# Mutating an antibody Fv against the acyl carrier protein MbtL

The target is MbtL, an acyl carrier protein from Actinomycetes. Its site centers on a helix bearing Glu52, Glu53 and Arg54, and on the loop that follows.

Target sequence: MASSSSAVTSALQSILRDDLNVDMTRVTPEARLIDDVGLDSVAFAVGMVAIEERLGVALSEEELLTCDTVGDVDAAIAAKTP

Starting Fv: VH: EVQLVESGGGLVQPKGSLKLSCAASGFTFSEYAMNWVRQAPGKGLEWVARILIKELNYVTYYADSVKDRFTISRDDSQSMLYLQMNNLKTEDTAMYYCVRIIRGYWGQGTSVTVSS VL: DIQMTQSPASLSASVGETVTITCRASGNIYGFLAWFQQKQGKSPQLLVYNANNLADGVPSRFSGSGSGTQYSLKINSLQPEDFGSYYCQHYYTNLHTFGGGTKLEIK

Predicted starting complex, target first:
């Protein structure tokens, strides 16, 4: 299981697995949030709160909606922490 | 149950140093950003410092009032948060709280008095 | 840095009244704002997070609202246990600034 998600941060993996109940075999940096992972609008709202709560990064719904892939979310988080 | 327990406060002279500790339990400490917040006697709350998680390279942020004098750090294997305070000033006198911001988990505080 | 201007600094009200405390941010904080209550001699306790979400165990007479740069905490039907100090805090940027506080005294 670790190899399919090894490039995604462990914190984001935990959010996808535990808060969003995502099938982690579908999680890679290149996986598309909607088309590959299968997130809907409720999942985006839950994810936004979890990112703030766990990672301490305030990523607005507008900012999250510009992310296409799981890797885009990791990059958006990194951009908030210069 | 989430618990944050601060220790290491005390009386110290100006220009002295002190290291505060916070023991965390009841949650997976390594997955959460952590903060120190202080309150001078009779005054409001002042955010002091925060540290992010390992996956975010343990990046740190400081209030201007403590920058270059205080260092926040963490030991994820022991679930400990630290605040090293150097070159202390009388205005650093306060109750210091260990805080996990969202969901409002605060310790009971540890008291620091900087007095000549 | 985003500055938080909290008002009023102090407020007196009777049991049963409704009061509103406000915070203004010097820049957009996109709803990343919390309200805390601190009773004398105690650690602060969270009331509201993300502007309008009531924390677990907080009575429904508390409510938060606002967006952009303007945020409010409303307390309906004040109870004797509501006296104390109230603080807002933003956490949109990496510097998590508090408002100056409001001391609520019950007549």
């Amino acid at each position: 299981m670790a190899s399919s998600s090894s490039a995604v941060t462990s914190a984001l993996q935990s959010i996808l697995r535990d808060d969003l109940n995502v099938d982690m075999t579908r999680v890679t940096p290149e996986a598309r949030l909607i088309d590959d992972v299968g997130l809907d609008s409720v999942a985006f709202a839950v994810g936004m709160v979890a990112i703030e709560e766990r990672l301490g990064v305030a990523l607005s719904e507008e900012e999250l909606l510009t992310c296409d892939t799981v890797g885009d979310v990791d990059a958006a988080i990194a951009a908030k922490t210069p | 149950e989430v618990q944050l327990v601060e220790s290491g406060g005390g009386l110290v002279q100006p220009k002295g140093s002190l290291k505060l500790s916070c023991a965390a339990s009841g949650f997976t400490f390594s997955e959460y950003a952590m903060n120190w917040v202080r309150q001078a006697p009779g005054k409001g709350l002042e955010w002091v410092a925060r540290i992010l998680i390992k996956e975010l390279n343990y990046v740190t942020y400081y209030a201007d009032s403590v920058k270059d004098r205080f260092t926040i750090s963490r030991d994820d294997s022991q679930s400990m948060l630290y605040l090293q305070m150097n070159n202390l000033k009388t205005e650093d006198t306060a109750m210091y709280y260990c805080v996990r911001i969202i969901r409002g988990y605060w310790g009971q505080g540890t008291s620091v008095t900087v007095s000549s | 840095d985003i500055q938080m201007t909290q008002s009023p600094a102090s407020l007196s009200a009777s049991v049963g009244e409704t009061v509103t405390i406000t915070c203004r941010a010097s820049g957009n904080i996109y709803g990343f704002l919390a309200w805390f209550q601190q009773k004398q001699g105690k650690s602060p306790q969270l009331l509201v997070y993300n502007a309008n979400n009531l924390a677990d165990g907080v009575p429904s007479r508390f409510s938060g609202s606002g967006s952009g740069t303007q945020y409010s905490l409303k307390i309906n039907s004040l109870q004797p246990e509501d006296f104390g100090s109230y603080y807002c805090q933003h956490y949109y940027t990496n510097l998590h600034t508090f408002g100056g506080g409001t001391k609520l005294e019950i007549k």

All structures and binding changes here are computed, and none has been checked by measurement. Numbering is sequential along each chain, not by an antibody scheme. Fv residues are labeled heavy-chain or light-chain, and their contact partners belong to the target. Each candidate is built on the incumbent, the best design so far.

## 1. Heavy-chain Tyr32Trp / light-chain Tyr92Ile

When heavy-chain Tyr32Trp / light-chain Tyr92Ile is introduced, the predicted complex is far weaker. The CDR-H1 tyrosine packed on Glu53 and Arg54, and the CDR-L3 tyrosine hydrogen-bonded to Lys80. The mutant cannot be placed reliably, and neither mutation can be singled out.

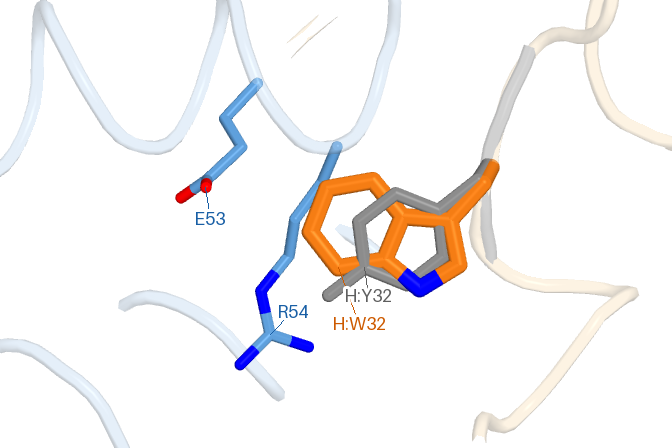
Heavy-chain Tyr32Trp laid onto the earlier pose near Glu53 and Arg54, with the old side chain gray, the new orange and target residues blue. In every panel, a dashed line is a polar contact in that particular model; the description keeps to bonds found in a majority of the models.

## 2. Heavy-chain Ala33Leu

The heavy-chain Ala33Leu mutant should bind more avidly than the incumbent, and replaces it. This CDR-H1 residue's backbone hydrogen bond moves from Arg54 to Glu53, against which leucine also packs. Heavy-chain Arg50 trades a bond to Gly56 for a salt bridge with Glu52, and heavy-chain Tyr32 bonds to Arg54, so the benefit may be indirect.

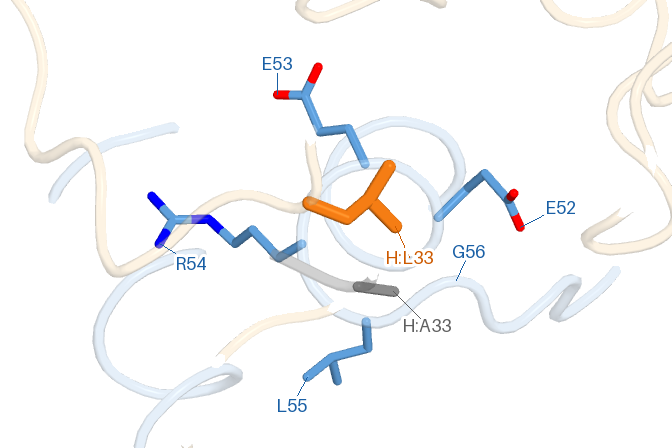
Heavy-chain Ala33Leu beside target Glu52 through Gly56.

## 3. Light-chain Phe32Glu

Should light-chain Phe32Glu be adopted, the target is predicted to be held about equally tightly, so the incumbent stays. The CDR-L1 ring covered Met48, Ala58, Leu59 and Ser60; glutamate keeps only Ala58 and approaches the like-charged Glu52. A new salt bridge from heavy-chain Arg103 to Glu53 may offset the losses.

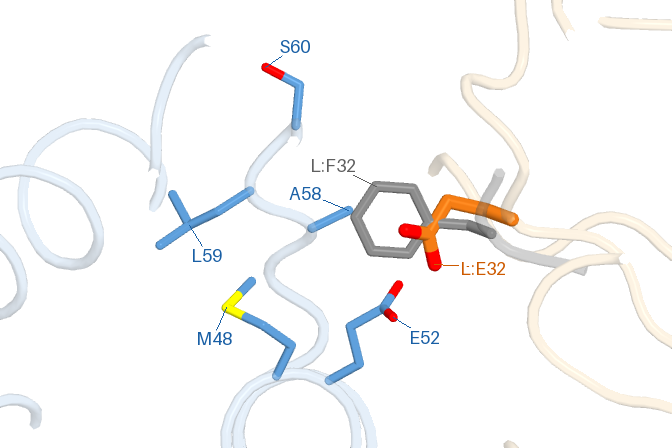
Light-chain Phe32Glu with target Met48, Glu52 and Ala58 through Ser60.

## 4. Light-chain Tyr30Lys

With light-chain Tyr30Lys, the modelled complex is tighter, and the mutation is kept. Neither side chain touches the target consistently from this CDR-L1 position, so direct contacts offer no explanation. Elsewhere, heavy-chain Arg103 gains a salt bridge to Glu53 and light-chain Asn94 packs on Gly56.

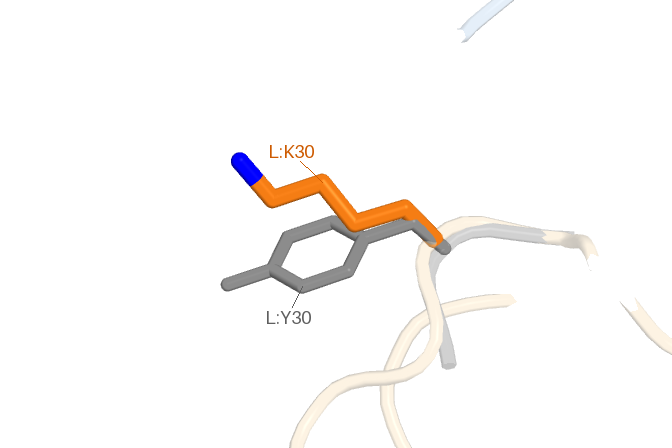
Light-chain Tyr30Lys, with no target residue close enough to draw.

## 5. Light-chain Tyr92Arg

The light-chain Tyr92Arg mutant is expected to bind less avidly and is dropped. Tyrosine rested on Ala58, whereas arginine loses that contact and sits near Lys80. Repulsion between the positive charges plausibly adds to the cost.

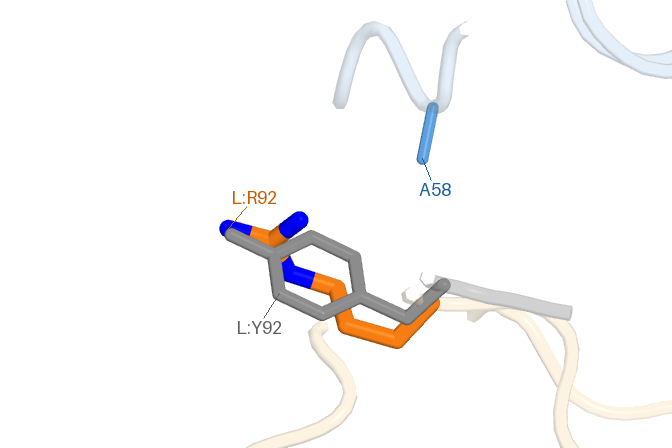
Light-chain Tyr92Arg near target Ala58.

## 6. Light-chain Asn94Ser

Should light-chain Asn94Ser be adopted, the predicted hold on the target is weaker, so asparagine stays. From CDR-L3 it packs on Gly56 and hydrogen-bonds to that residue's backbone. Serine makes no lasting contact, probably because it is too short.

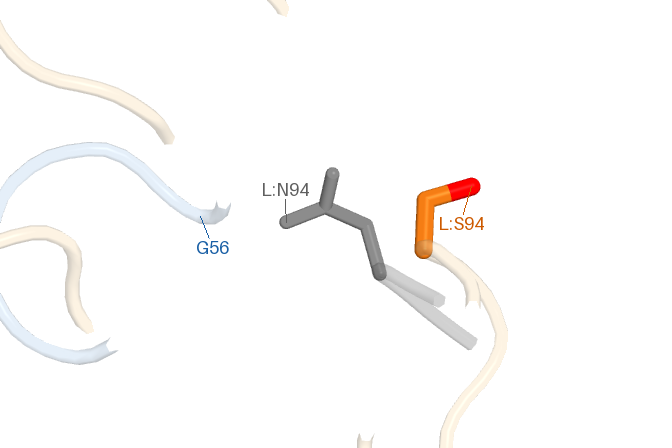
Light-chain Asn94Ser near target Gly56.

## 7. Heavy-chain Leu33Met / Ile102Ser

When heavy-chain Leu33Met / Ile102Ser is introduced, the computed complex is much weaker, and the pair is discarded. Leucine lay against Glu53, Arg54 and Leu55, while the CDR-H3 isoleucine grazed Val49 and Glu52. No dependable binding geometry emerges, leaving the cause unresolved.

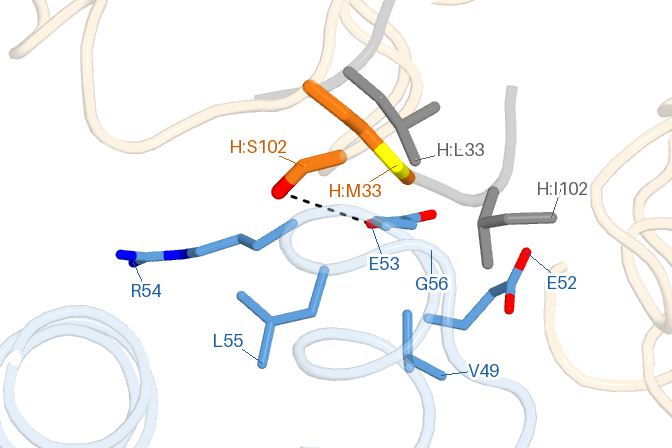
Heavy-chain Leu33Met / Ile102Ser with target Val49 and Glu52 through Gly56.

## 8. Light-chain Tyr91Asp

The light-chain Tyr91Asp mutant should bind far less avidly than the incumbent, which stands. Both side chains pack on Glu52 from CDR-L3, but aspartate brings a negative charge against it. The salt bridge from heavy-chain Arg50 to Glu52 also disappears, suggesting that the added acid disrupts the pairing.

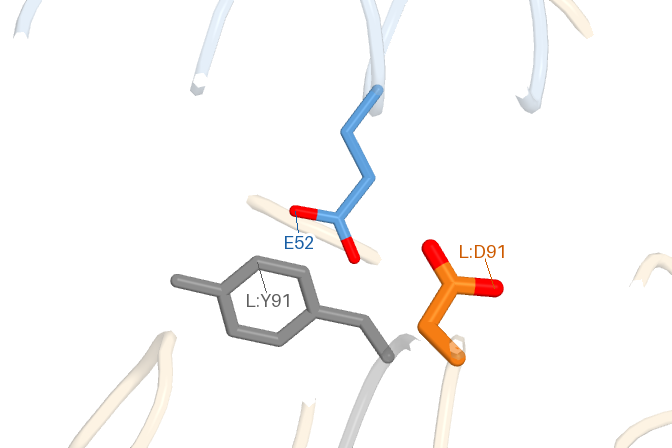
Light-chain Tyr91Asp beside target Glu52.

## 9. Heavy-chain Leu33Lys / light-chain Tyr91Arg

Should heavy-chain Leu33Lys / light-chain Tyr91Arg be adopted, the target is expected to be held far more weakly. Both originals, which packed along Glu52 through Leu55, are retained. The mutant has no trustworthy placement, so it is unclear which added charge does the harm, or whether both do.

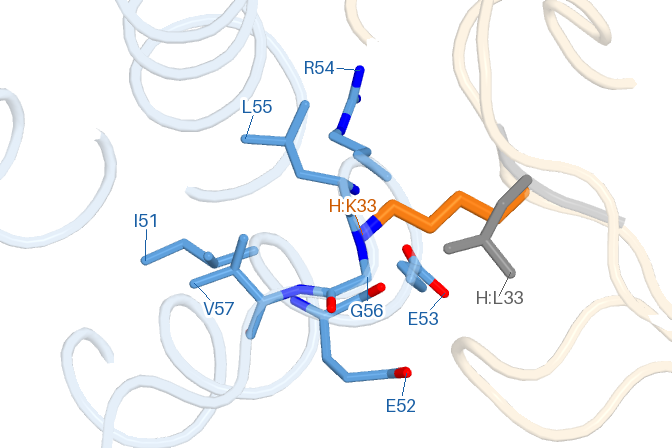
Heavy-chain Leu33Lys laid onto the earlier pose beside target Ile51 through Val57.

## 10. Light-chain Phe32Tyr

Introducing light-chain Phe32Tyr weakens the predicted complex, so phenylalanine remains. The added hydroxyl bonds to the Leu59 backbone, but the ring leaves Ser60, and light-chain Asn94 stops packing on Gly56. The new bond apparently fails to compensate, though the contacts do not explain why glutamate fared better here.

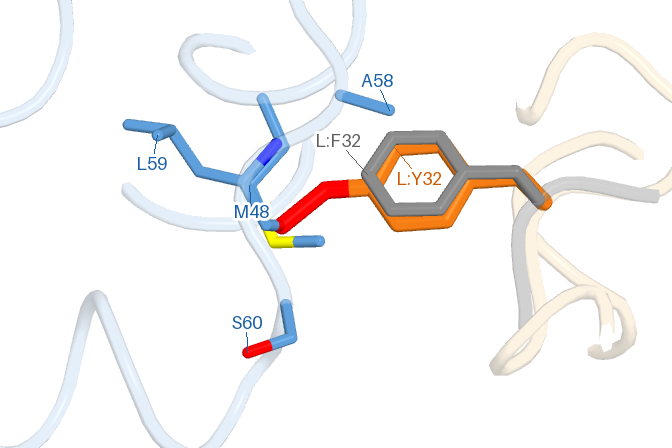
Light-chain Phe32Tyr with target Met48 and Ala58 through Ser60.

## 11. Heavy-chain Leu33Ala / light-chain Gly31Arg / Asn53Ile

The heavy-chain Leu33Ala / light-chain Gly31Arg / Asn53Ile mutant should bind more avidly, and becomes the incumbent. The restored alanine gives up leucine's packing but bonds backbone to backbone with Glu53. Both light-chain positions previously lacked stable contacts; now arginine in CDR-L1 forms a salt bridge with Glu61, and isoleucine in CDR-L2 brushes Ala45. The credit cannot be divided, but leucine is evidently dispensable in this setting.

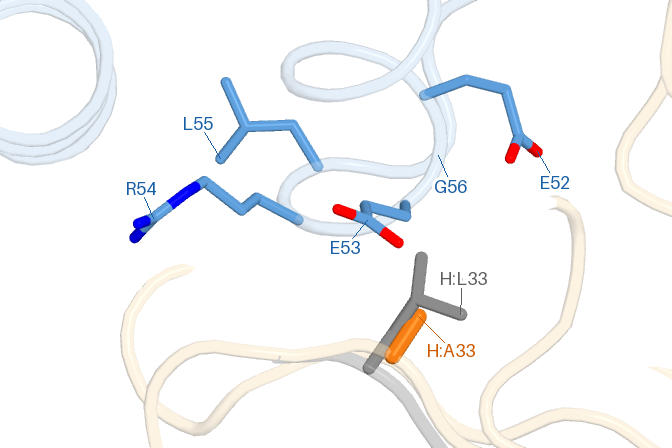
Heavy-chain Leu33Ala beside target Glu52 through Gly56.

## 12. Heavy-chain Arg50His / Arg103Tyr

Should heavy-chain Arg50His / Arg103Tyr be adopted, the modelled hold is far weaker, so both arginines stay. The first paired with Glu52 from CDR-H2, the second with Asp19 and Glu53 from CDR-H3. Histidine only skims Gly56, tyrosine finds no stable partner, and the Fv shifts. Lost charge pairing is the likely cause.

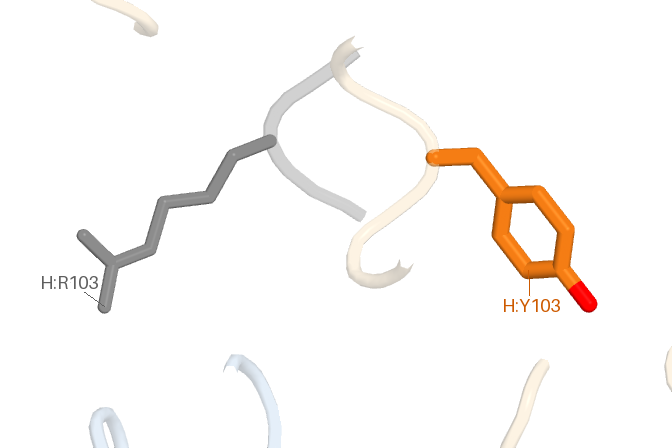
Heavy-chain Arg103Tyr, with the old binder laid onto the new pose and no target residue close enough to draw.

## 13. Light-chain Lys30Asn

When light-chain Lys30Asn is introduced, predicted binding is essentially unchanged, and the incumbent stays. Lysine by now packs on Ser60, which asparagine touches only lightly. A positive charge seems unnecessary here.

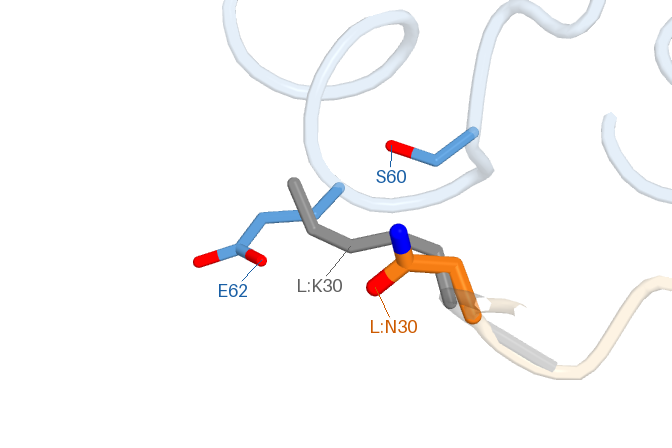
Light-chain Lys30Asn near target Ser60 and Glu62.

## 14. Heavy-chain Arg103Gly

The heavy-chain Arg103Gly mutant is predicted to bind much less avidly and is set aside. The salt bridges to Asp19 and Glu53 vanish along with the packing on Val49, leaving only a faint touch on Glu53. The Fv shifts again, suggesting that this arginine anchors it, although glycine may also loosen the loop.

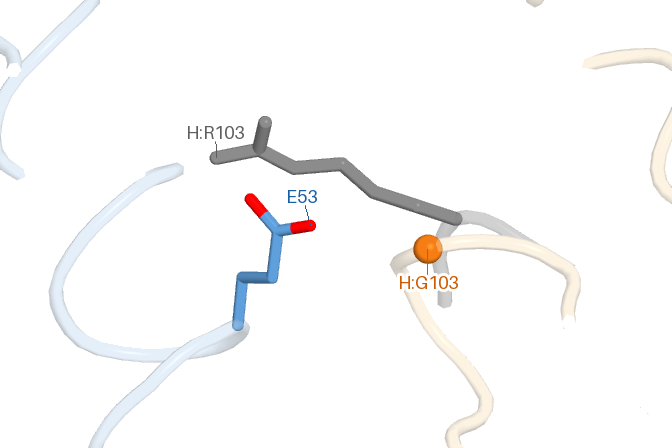
Heavy-chain Arg103Gly near target Glu53, with the old binder laid onto the new pose.

## 15. Heavy-chain Ile102Pro / light-chain His96Gln

Should heavy-chain Ile102Pro / light-chain His96Gln be adopted, the target is expected to be held more tightly, and both are carried forward. Proline keeps isoleucine's packing on Val49 and adds Glu53, while glutamine in CDR-L3 preserves histidine's hydrogen bond to Glu52. Heavy-chain Ala33 and Arg103 gain backbone bonds to Arg54 and Glu53 respectively, though heavy-chain Arg100 loses a salt bridge to Glu53. Proline may stiffen CDR-H3 favorably, but neither mutation is tested alone.

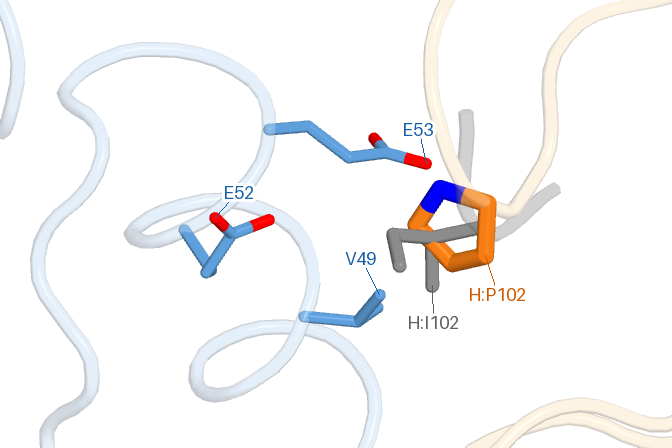
Heavy-chain Ile102Pro with target Val49, Glu52 and Glu53.

## 16. Heavy-chain Tyr32Arg

With heavy-chain Tyr32Arg, the computed complex is weaker, so tyrosine is kept. Its ring packed on Glu53 and Arg54, and it hydrogen-bonded to the latter. Arginine still touches Arg54 but probably repels it, and the backbone bond from heavy-chain Ala33 to Arg54 is lost.

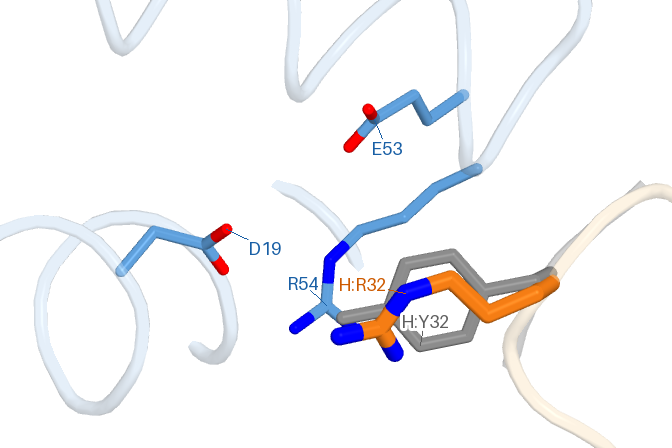
Heavy-chain Tyr32Arg with target Asp19, Glu53 and Arg54.

## 17. Heavy-chain Arg103Gln

The heavy-chain Arg103Gln mutant should bind far less avidly, leaving the incumbent in place. Glutamine still packs on Val49 and Glu53 and hydrogen-bonds to Glu53, but cannot form the salt bridges to Asp19 and Glu53. Together with the glycine result, this points to charge as the key property.

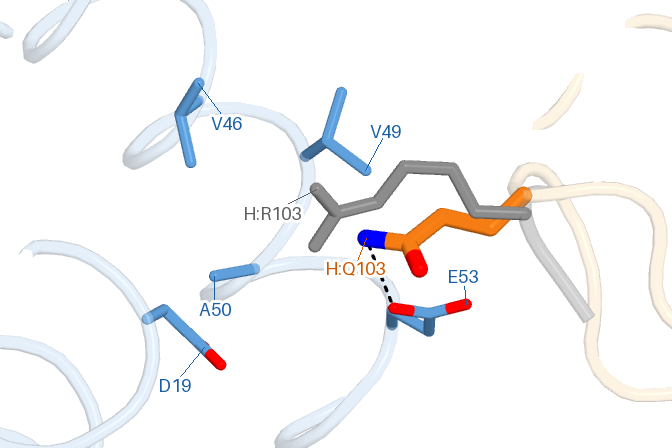
Heavy-chain Arg103Gln with target Asp19, Val49 and Glu53.

## The final design and what MbtL favors

Candidate 15 is the best overall, with a confidently modelled interface and far stronger predicted binding than the start. It carries heavy-chain Ile102Pro and light-chain Tyr30Lys / Gly31Arg / Asn53Ile / His96Gln.

Final Fv: VH: EVQLVESGGGLVQPKGSLKLSCAASGFTFSEYAMNWVRQAPGKGLEWVARILIKELNYVTYYADSVKDRFTISRDDSQSMLYLQMNNLKTEDTAMYYCVRIPRGYWGQGTSVTVSS VL: DIQMTQSPASLSASVGETVTITCRASGNIKRFLAWFQQKQGKSPQLLVYNANILADGVPSRFSGSGSGTQYSLKINSLQPEDFGSYYCQHYYTNLQTFGGGTKLEIK

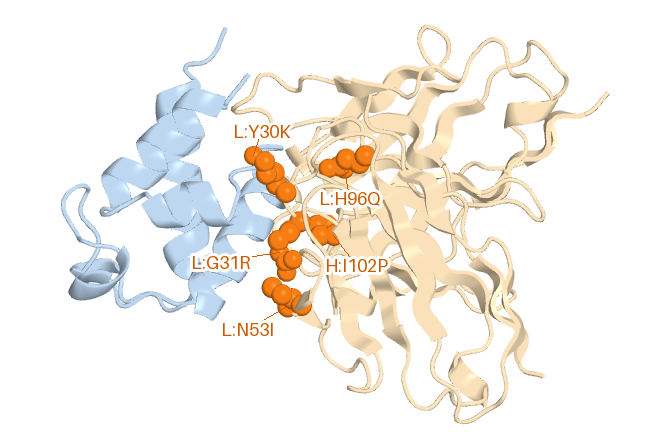
The final complex, with the target pale blue, the Fv pale orange and side chains that differ from the start as orange spheres.

The predictions favor positive charge aimed at the target's acids. Arginine at heavy-chain 103, pairing with Asp19 and Glu53, has the clearest support. Target Glu52 is met by heavy-chain Arg50 and the neutral light-chain Tyr91 and Gln96. Along Val49 through Arg54, the favored arrangement is heavy-chain Tyr32 and Pro102 for packing, with heavy-chain Ala33 bonding through its backbone.

At the target's loop, the predictions favor an amide at light-chain 94 that reaches Gly56, and tyrosine at light-chain 92 against Ala58. Light-chain 32 prefers phenylalanine to tyrosine but tolerates glutamate, and light-chain 30 accepts lysine or asparagine.

The changes to avoid are removing the charge at heavy-chain 103, shortening light-chain Asn94, placing an acid at light-chain 91 beside target Glu52, and placing arginine at heavy-chain 32 or light-chain 92, where it faces target Arg54 or Lys80.